# Substitutions in a nanobody designed against 3-oxoacyl-[acyl-carrier-protein] reductase

The starting design is a 120-residue nanobody that lays one loop alongside a β-strand of its target, 3-oxoacyl-[acyl-carrier-protein] reductase. All structures and binding outcomes here are computer predictions, not measurements.

Target sequence: MNVIRPTRLVAPHMQAQKSGAIVNISTAWAFEPSAMFPTSAVFRAGLAAFTKLFTDSYAASNVRMNNVLPGWIDSLPATEERRDAVPMKRYGKAEEIAATIAFLVSDGAGYITGQNIRVDGGLMRSI

Starting nanobody: QLQLVESGGGLVQAGGSLRLSCTASGFTFQMGWFRQGPGKEREFVASITSSYGLIYYADSVKGRFTISRDNAKNTLYLQMNSLKSEDTAVYYCAAVQGNYVVVGNLFDYWGKGTRVTVSS

Folding the sequences together gives this model.
């Protein structure tokens, strides 16, 4: 799991400086530039669990970790079927994902950690 | 293991310009520049991701430095303009391979650094 390696390499540094933020970029089943497959329930659950365990270990040192879960984003081929399936009836913009990541790593999100943040226009049904 | 090789450091007069490069031996999601001046701790300079267009600058360099990357060449650049004596440091390239964005001293991989000296 890609997120485990960063905690083993950098977490002691983050504890010493008492600051840090990590945002993992997951996906419900939207393509990444590498043509990723749709996110499985197992992958999503595993990442969420790891993120919570990370929080349990490092939040006291003001080190935060959250996940962003993009839906259909405008960097992907658009179809009317996909757009109509989204409650907001549009694809998200890459800039909207970027803005969410920027917020989550900012001081304004200082009390947000251990979370899974869907940025999908309401597409995903899970709570 | 991912390797990062910096180049382009040197001696430059105040007010001058310098361009740093860093070549990665493989794919990176986020790359950045850090620097360590004499008697100082390593500090963040700038970072950029391969997707989503996320670019961050430290306040001390904003407007003077420009970060960019060439994904086809796995190469990171830092264009440094209007250099000041305070910019004298060893500049380190850093990278993240996993699909995540970090802030702080959280990068997985580090180069050996390239020295920039700004003379008055």
């Amino acid at each position: 799991m890609n997120v485990i390696r960063p905690t083993r390499l950098v977490a002691p540094h983050m504890q010493a400086q008492k600051s840090g933020a990590i945002v993992n970029i997951s996906t419900a089943w939207a393509f990444e530039p590498s043509a990723m497959f749709p996110t499985s329930a197992v992958f999503r659950a595993g990442l969420a669990a790891f993120t919570k365990l990370f929080t349990d270990s490092y939040a006291a040192s003001n080190v935060r970790m959250n996940n962003v879960l993009p839906g259909w984003i405008d960097s992907l081929p658009a179809t009317e079927e996909r757009r109509d399936a989204v409650p907001m009836k549009r694809y998200g913009k890459a800039e909207e994902i970027a803005a969410t990541i920027a917020f989550l790593v900012s001081d304004g999100a200082g009390y947000i950690t251990g979370q899974n943040i869907r940025v999908d226009g309401g597409l995903m049904r899970s709570i | 293991q991912l390797q990062l090789v910096e180049s382009g450091g040197g001696l430059v007069q105040a007010g001058g310009s310098l361009r740093l490069s860093c070549t990665a031996s493989g794919f990176t999601f986020q790359m950045g520049w850090f620097r360590q001046g004499p008697g100082k701790e390593r500090e963040f300079v700038a970072s950029i991701t391969s997707s989503y267009g996320l670019i961050y600058y430290a306040d001390s360099v904003k407007g003077r430095f420009t970060i960019s990357r060439d994904n086809a060449k796995n190469t990171l650049y830092l264009q440094m303009n209007s250099l000041k004596s305070e910019d004298t440091a060893v500049y380190y390239c850093a990278a993240v391979q996993g699909n995540y964005v970090v802030v702080g001293n959280l990068f997985d991989y580090w180069g050996k650094g390239t020295r920039v000296t700004v003379s008055s």

Numbering runs sequentially along each chain and follows no antibody convention. Binder residues N99, V101 and V103 form backbone hydrogen bonds with target I25, V23 and A21, respectively, like neighboring strands in a sheet. On one side of this pairing, binder F29, Y52, L54 and Y56 cover a hydrophobic surface made of target I25 and the helix spanning A94 to V105. On the other, binder Y100, V102, L106 and D108 meet the target strand and the helix bearing P6, V10 and M14.

Each variant is made from, and compared with, the best design so far, called the parent sequence.

## L106I

Binder L106 rests against target V10, M14, G20 and A21, where helix meets strand. Predicted binding by the L106I variant trails that of the parent sequence. The isoleucine cannot be placed reliably, so its contacts are unknown. The two residues are isomers, which suggests that shape matters here beyond hydrophobicity.

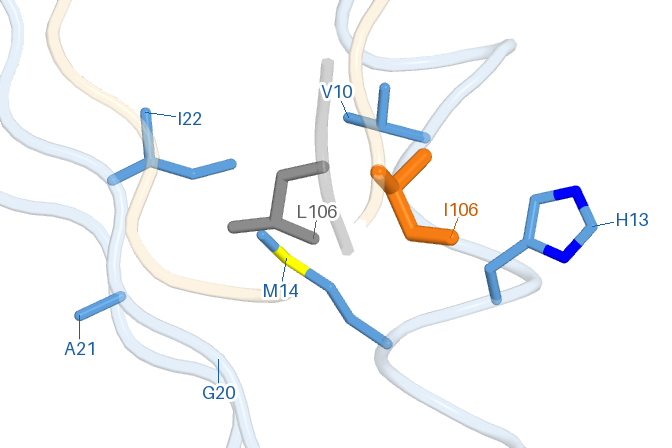
L106I is shown with the old side chain in gray, the new one in orange, and target residues including V10, M14, G20 and A21 in blue. Throughout, dashed lines are the polar contacts of just the one model drawn; the text counts only contacts that most of the models share.

## V102I

Binder V102 lies within the paired strand and touches target I22. Lengthening it to isoleucine hurts predicted binding. No dependable bound arrangement emerges, but one possibility is that the site lacks room for another carbon.

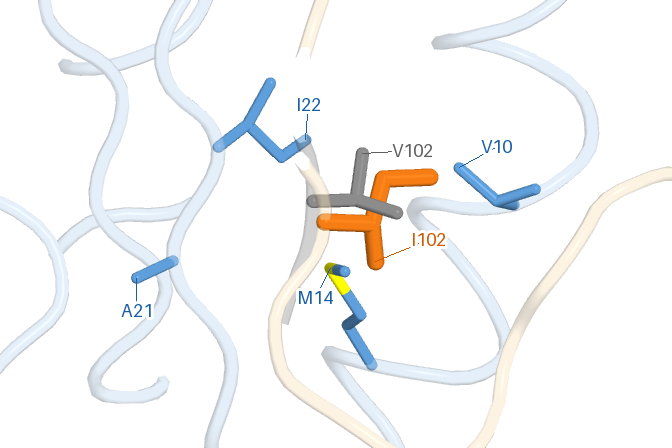
V102I is shown with target V10, M14, A21 and I22.

## F107N

Binder F107 only grazes target V10. The predicted outcome of F107N is a large loss of affinity, and the variant's placement is uncertain. So slight a contact hardly explains the loss. The aromatic ring may instead support the binder's own loop in a way that a small polar amide cannot.

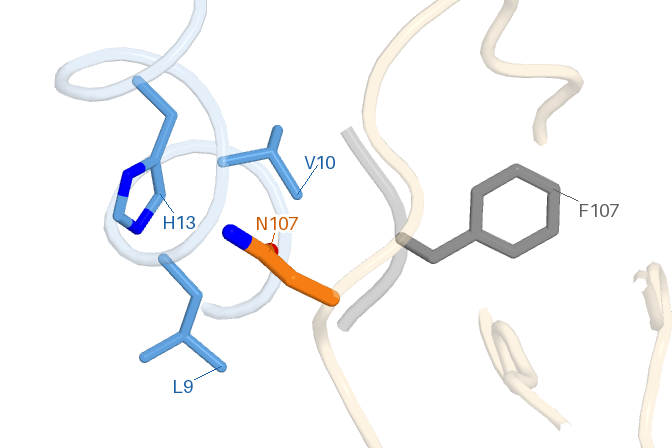
F107N appears beside target L9, V10 and H13.

## N99P

Binder N99 hydrogen-bonds through its backbone to target I25. With proline here, the binder is expected to hold the target more avidly than the parent sequence does. P99 keeps the bond and adds packing against target N2 and I25, while binder Y52 trades target I25 for I101. Proline can still accept a hydrogen bond at its carbonyl, and its ring may fix the backbone in a shape suited to pairing. N99P is carried forward.

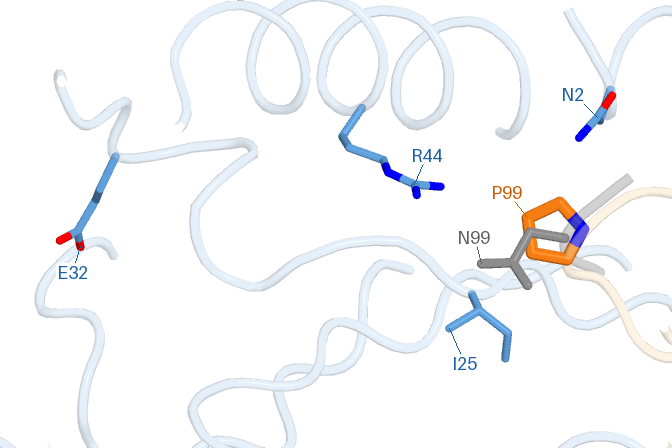
N99P is shown with target N2, I25, E32 and R44.

## P99S

Serine now replaces binder P99, which touches target N2 and I25. P99S is predicted to make a far looser binder than the parent sequence. The backbone bond survives, but the packing disappears and binder Y52 returns from target I101 to I25. This reversal supports the inference that proline's ring supplies something the hydrogen bond alone does not.

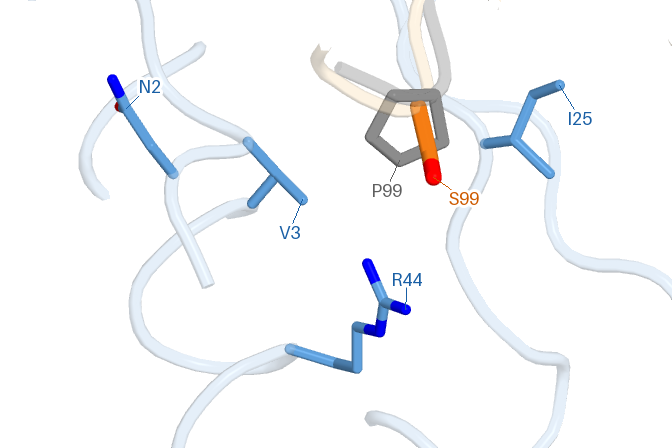
P99S is shown with target N2, V3, I25 and R44.

## S51R

Binder S51 has no lasting contact with the target. Modelled binding by the S51R variant surpasses that of the parent sequence. The arginine finds no consistent partner at this stage either, although binder Y52 regains target I25 and binder L106 reaches target Q17. The benefit may therefore be indirect. S51R joins N99P in the parent sequence.

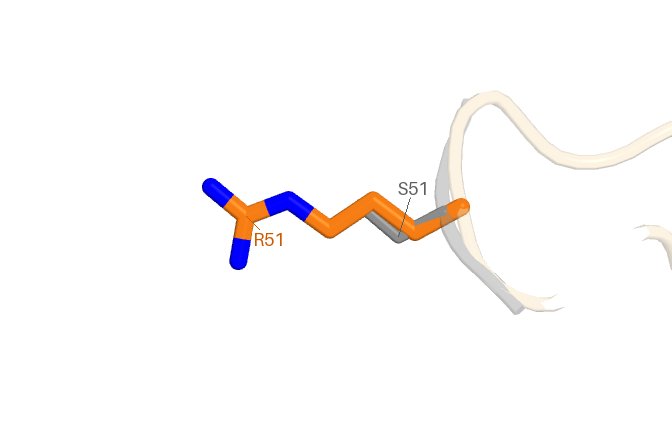
S51R is shown with no target residue close enough to draw.

## F29L

Binder F29 leans on target I25. Exchanging it for leucine greatly hurts predicted binding. L29 only brushes that residue, while binder Y52 loses target A94 and binder L106 loses target Q17 and I22. Leucine is hydrophobic too, but apparently lacks the reach of the aromatic ring.

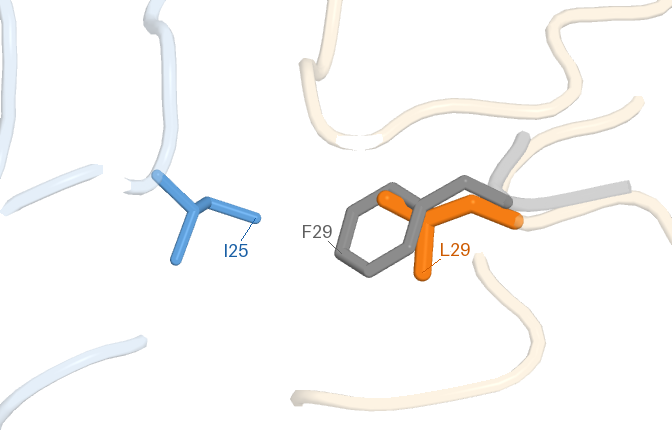
F29L appears beside target I25.

## P99L

In the current parent sequence, binder P99 engages the target through its backbone bond to I25. For P99L, the predicted outcome is a steep fall in affinity. The bond remains, but binder V102 and L106 both lose target I22, and L106 also loses target G20. Since neither serine nor leucine can stand in for proline, backbone restraint probably matters more than hydrophobic bulk.

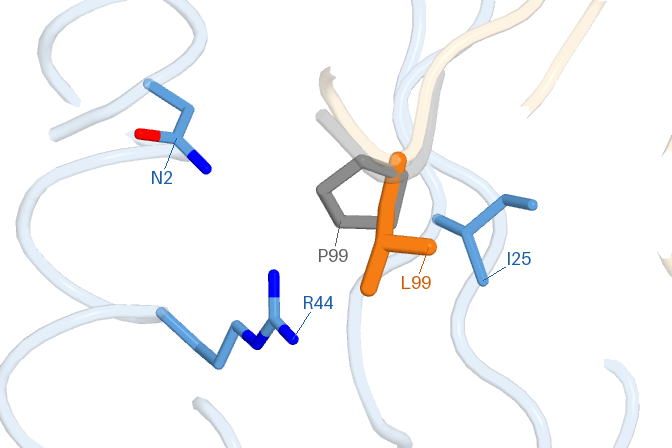
P99L is shown with target N2, I25 and R44.

## D108I

Binder D108, which initially touches target P6, has no persistent contact in this parent sequence. With D108I, the binder is expected to bind far less avidly. The isoleucine does settle against target P6 and V10, while binder L106 loses target Q17. New hydrophobic contact is thus no guarantee of improvement, and the aspartate may help maintain the loop's shape or solvation.

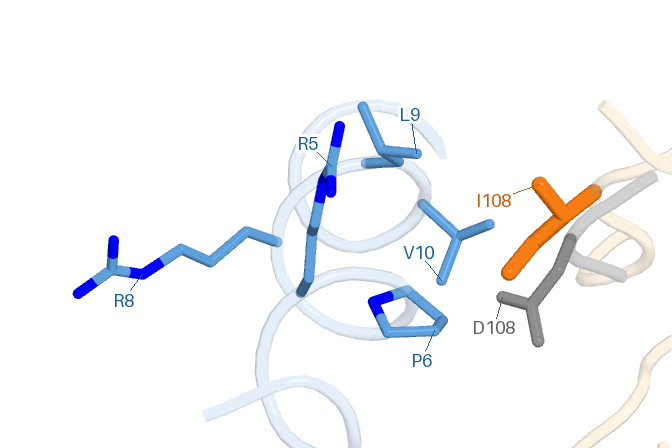
D108I is shown with target R5, P6, R8, L9 and V10.

## L54V

Binder L54 spans target A98 and I101 on successive helical turns. L54V is predicted to make a much looser binder. Valine retains only A98. Binder Y56 gains target A102, but binder Y52 loses target I101 and binder L106 loses target Q17. The shorter side chain probably leaves the helix less well covered.

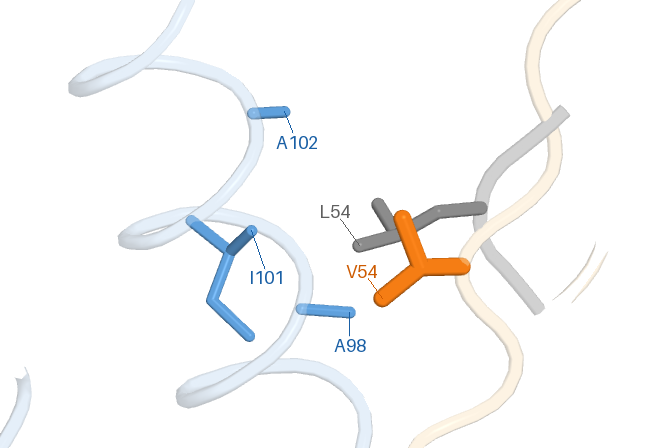
L54V appears beside target A98, I101 and A102.

## Y100N

Binder Y100 lies across target I22 and N24. Computed binding by the Y100N variant falls far behind that of the parent sequence. The asparagine touches and hydrogen-bonds to target N24 but misses I22, and binder L106 loses target Q17. The new bond, which must compete with water, seems a poor exchange for a long side chain lying along the strand.

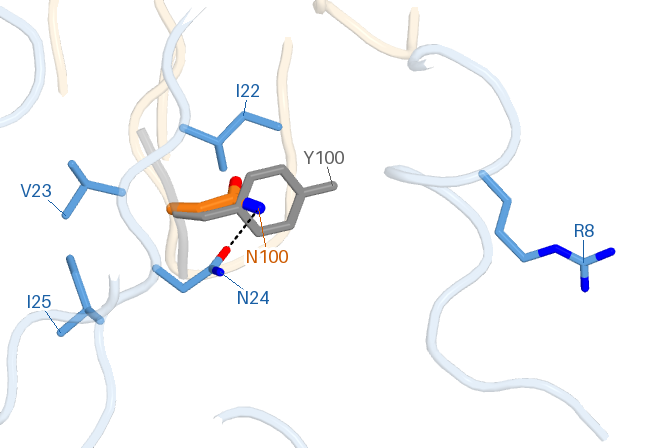
Y100N is shown with target R8 and I22 through I25.

## Y100I

Isoleucine next replaces binder Y100 over target I22 and N24. This substitution hurts predicted binding. I100 contacts target V3 and P6 instead of the strand, and binder L106 loses target Q17 and I22. Both replacements give up I22, suggesting that reach along the strand counts for more than hydrophobicity alone.

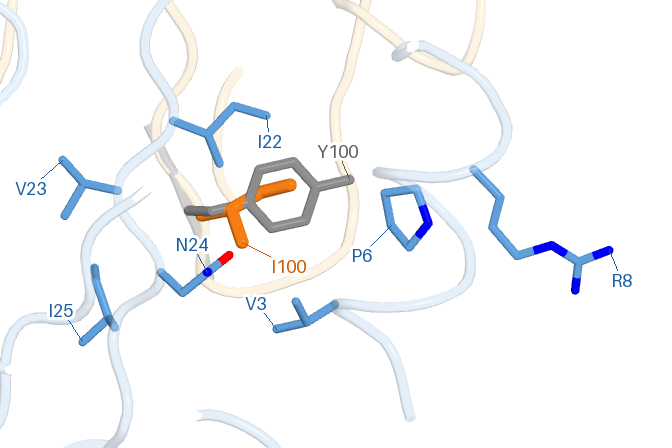
Y100I is shown with target residues including V3, P6, I22 and N24.

## V102M

Binder V102, still against target I22, becomes the longer, more flexible methionine. The predicted outcome is a large loss of affinity, with no trustworthy geometry to inspect. Together with V102I, this suggests a site suited to a compact residue. Methionine also lacks the β-branching that favors strands.

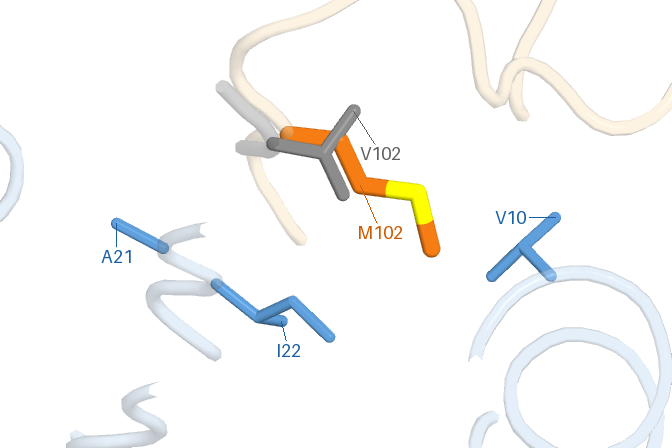
V102M appears beside target V10, A21 and I22.

## Y52R

Binder Y52 covers target I25, A94, I97, A98 and I101. With arginine in its place, the binder is expected to bind much less avidly than the parent sequence. The arginine's position is unresolved, but burying a charge against this nonpolar patch would plausibly be costly.

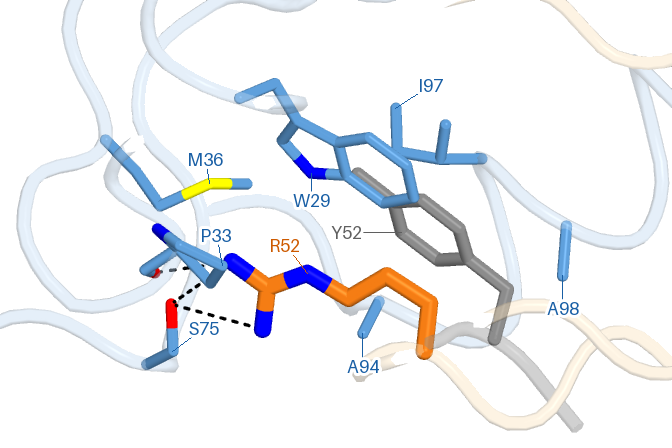
Y52R is shown with target residues including W29, A94, I97 and A98.

## L106F

Binder L106 now nestles among target M14, Q17, G20 and I22. L106F is predicted to loosen binding greatly. The phenylalanine meets target V10, H13 and M14 on the helix and leaves the strand. Binder Y52 also loses target I101, and binder Y100 loses target I22. As with L106I, the likely explanation is that leucine's particular shape fits this junction.

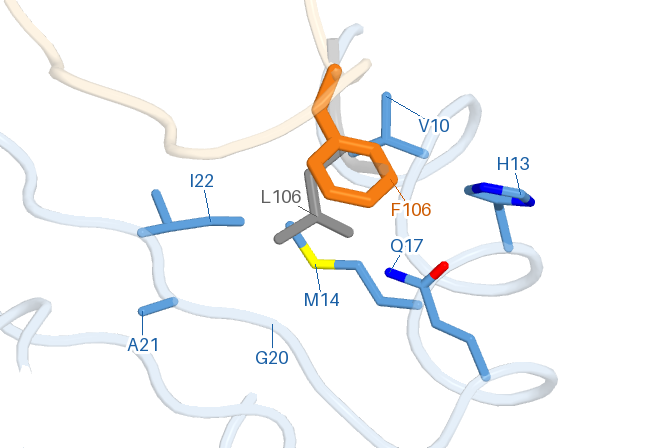
L106F is shown with target residues including V10, H13, M14, Q17 and I22.

## Y100R

Binder Y100, in contact with target I22 and N24, is changed to arginine. Predicted binding by the Y100R variant exceeds that of the parent sequence. R100 keeps both contacts, unlike asparagine or isoleucine, probably because its long aliphatic stem can lie along the strand while its charged tip stays solvated. The unchanged contacts do not explain its advantage over tyrosine. Y100R is carried forward with S51R+N99P.

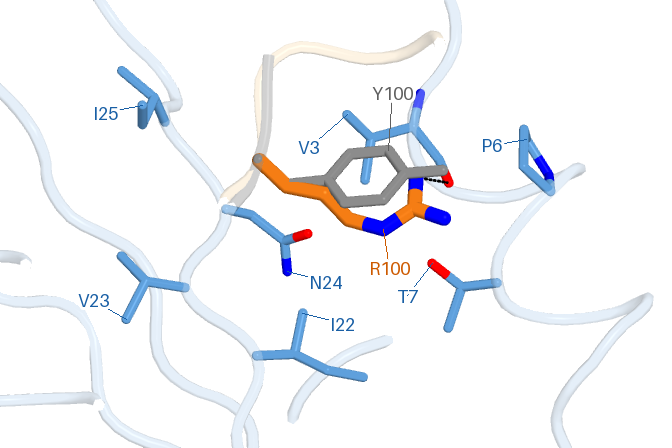
Y100R is shown with target V3, P6, T7 and I22 through I25.

## Y52L

Leucine replaces binder Y52 on the patch formed by target I25, A94, I97, A98 and I101. This neither clearly helps nor hurts predicted binding. L52 only skims target I25, A98 and I101, and a hydrogen bond that the parent sequence now makes from binder R51 to target S75 is lost. Set beside Y52R, the result suggests that nonpolar character matters more here than extensive contact. The parent sequence keeps tyrosine.

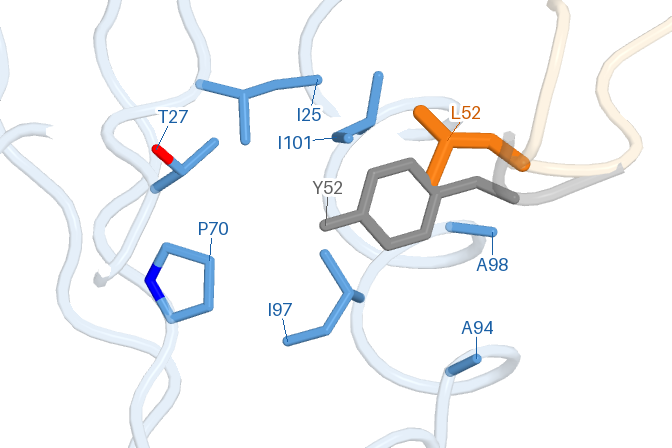
Y52L is shown with target residues including I25, A94, I97, A98 and I101.

## Q97T

Binder Q97 makes no sustained contact with the target. The predicted outcome of Q97T is essentially no change in affinity. Threonine does not engage the target either, consistent with a peripheral position, and glutamine is retained.

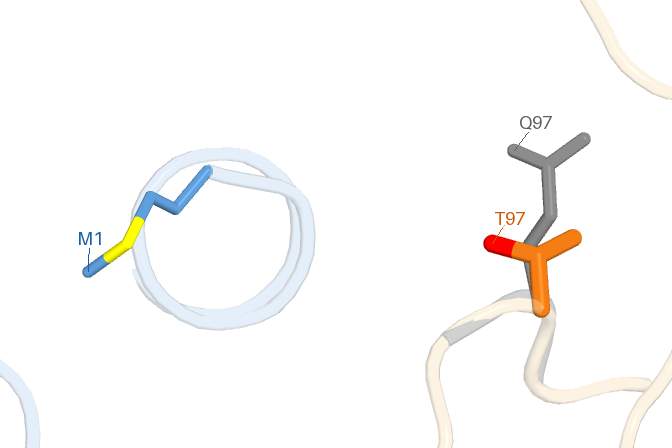
Q97T appears beside target M1.

## The final design: S51R+N99P+Y100R

The best design overall carries S51R+N99P+Y100R. It is predicted to bind far better than the starting nanobody, although confidence in its modelled interface is only moderate.

Final nanobody: QLQLVESGGGLVQAGGSLRLSCTASGFTFQMGWFRQGPGKEREFVASITSRYGLIYYADSVKGRFTISRDNAKNTLYLQMNSLKSEDTAVYYCAAVQGPRVVVGNLFDYWGKGTRVTVSS

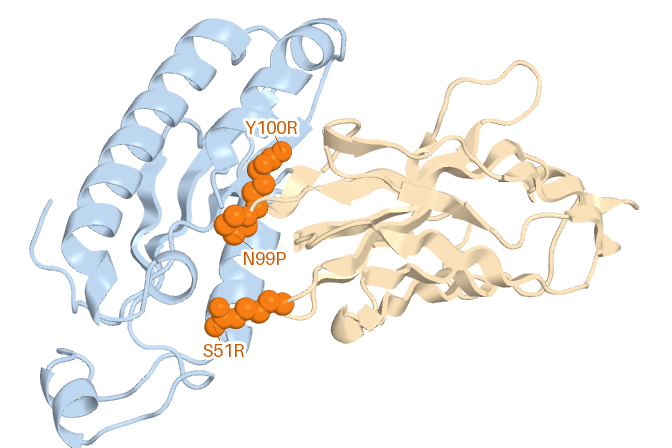
The whole final complex is shown with the target in pale blue, the binder in pale orange, and the side chains that differ from the start as orange spheres.

## What this target wants from a binder

The predictions favor a binder whose residues 99, 101 and 103 pair backbone to backbone with target I25, V23 and A21. Within that binder segment, they prefer a rigid proline at 99, a compact valine at 102, and a long side chain at 100 that spans target I22 and N24, with arginine the best of those tried.

Around the pairing, they favor closely fitted hydrophobic residues: binder F29 on target I25, binder L54 across target A98 and I101, and binder L106 between target M14 and the strand. Binder position 52 accepts tyrosine or leucine. Arginine is preferred to serine at binder position 51, where it hydrogen-bonds to target S75 in the final model.

The predictions argue against arginine at binder position 52, shorter side chains at 29, 54 or 100, larger ones at 102, and a different shape at 106. They also favor keeping binder F107 and D108, which appear to matter more than their modest contacts with the target suggest.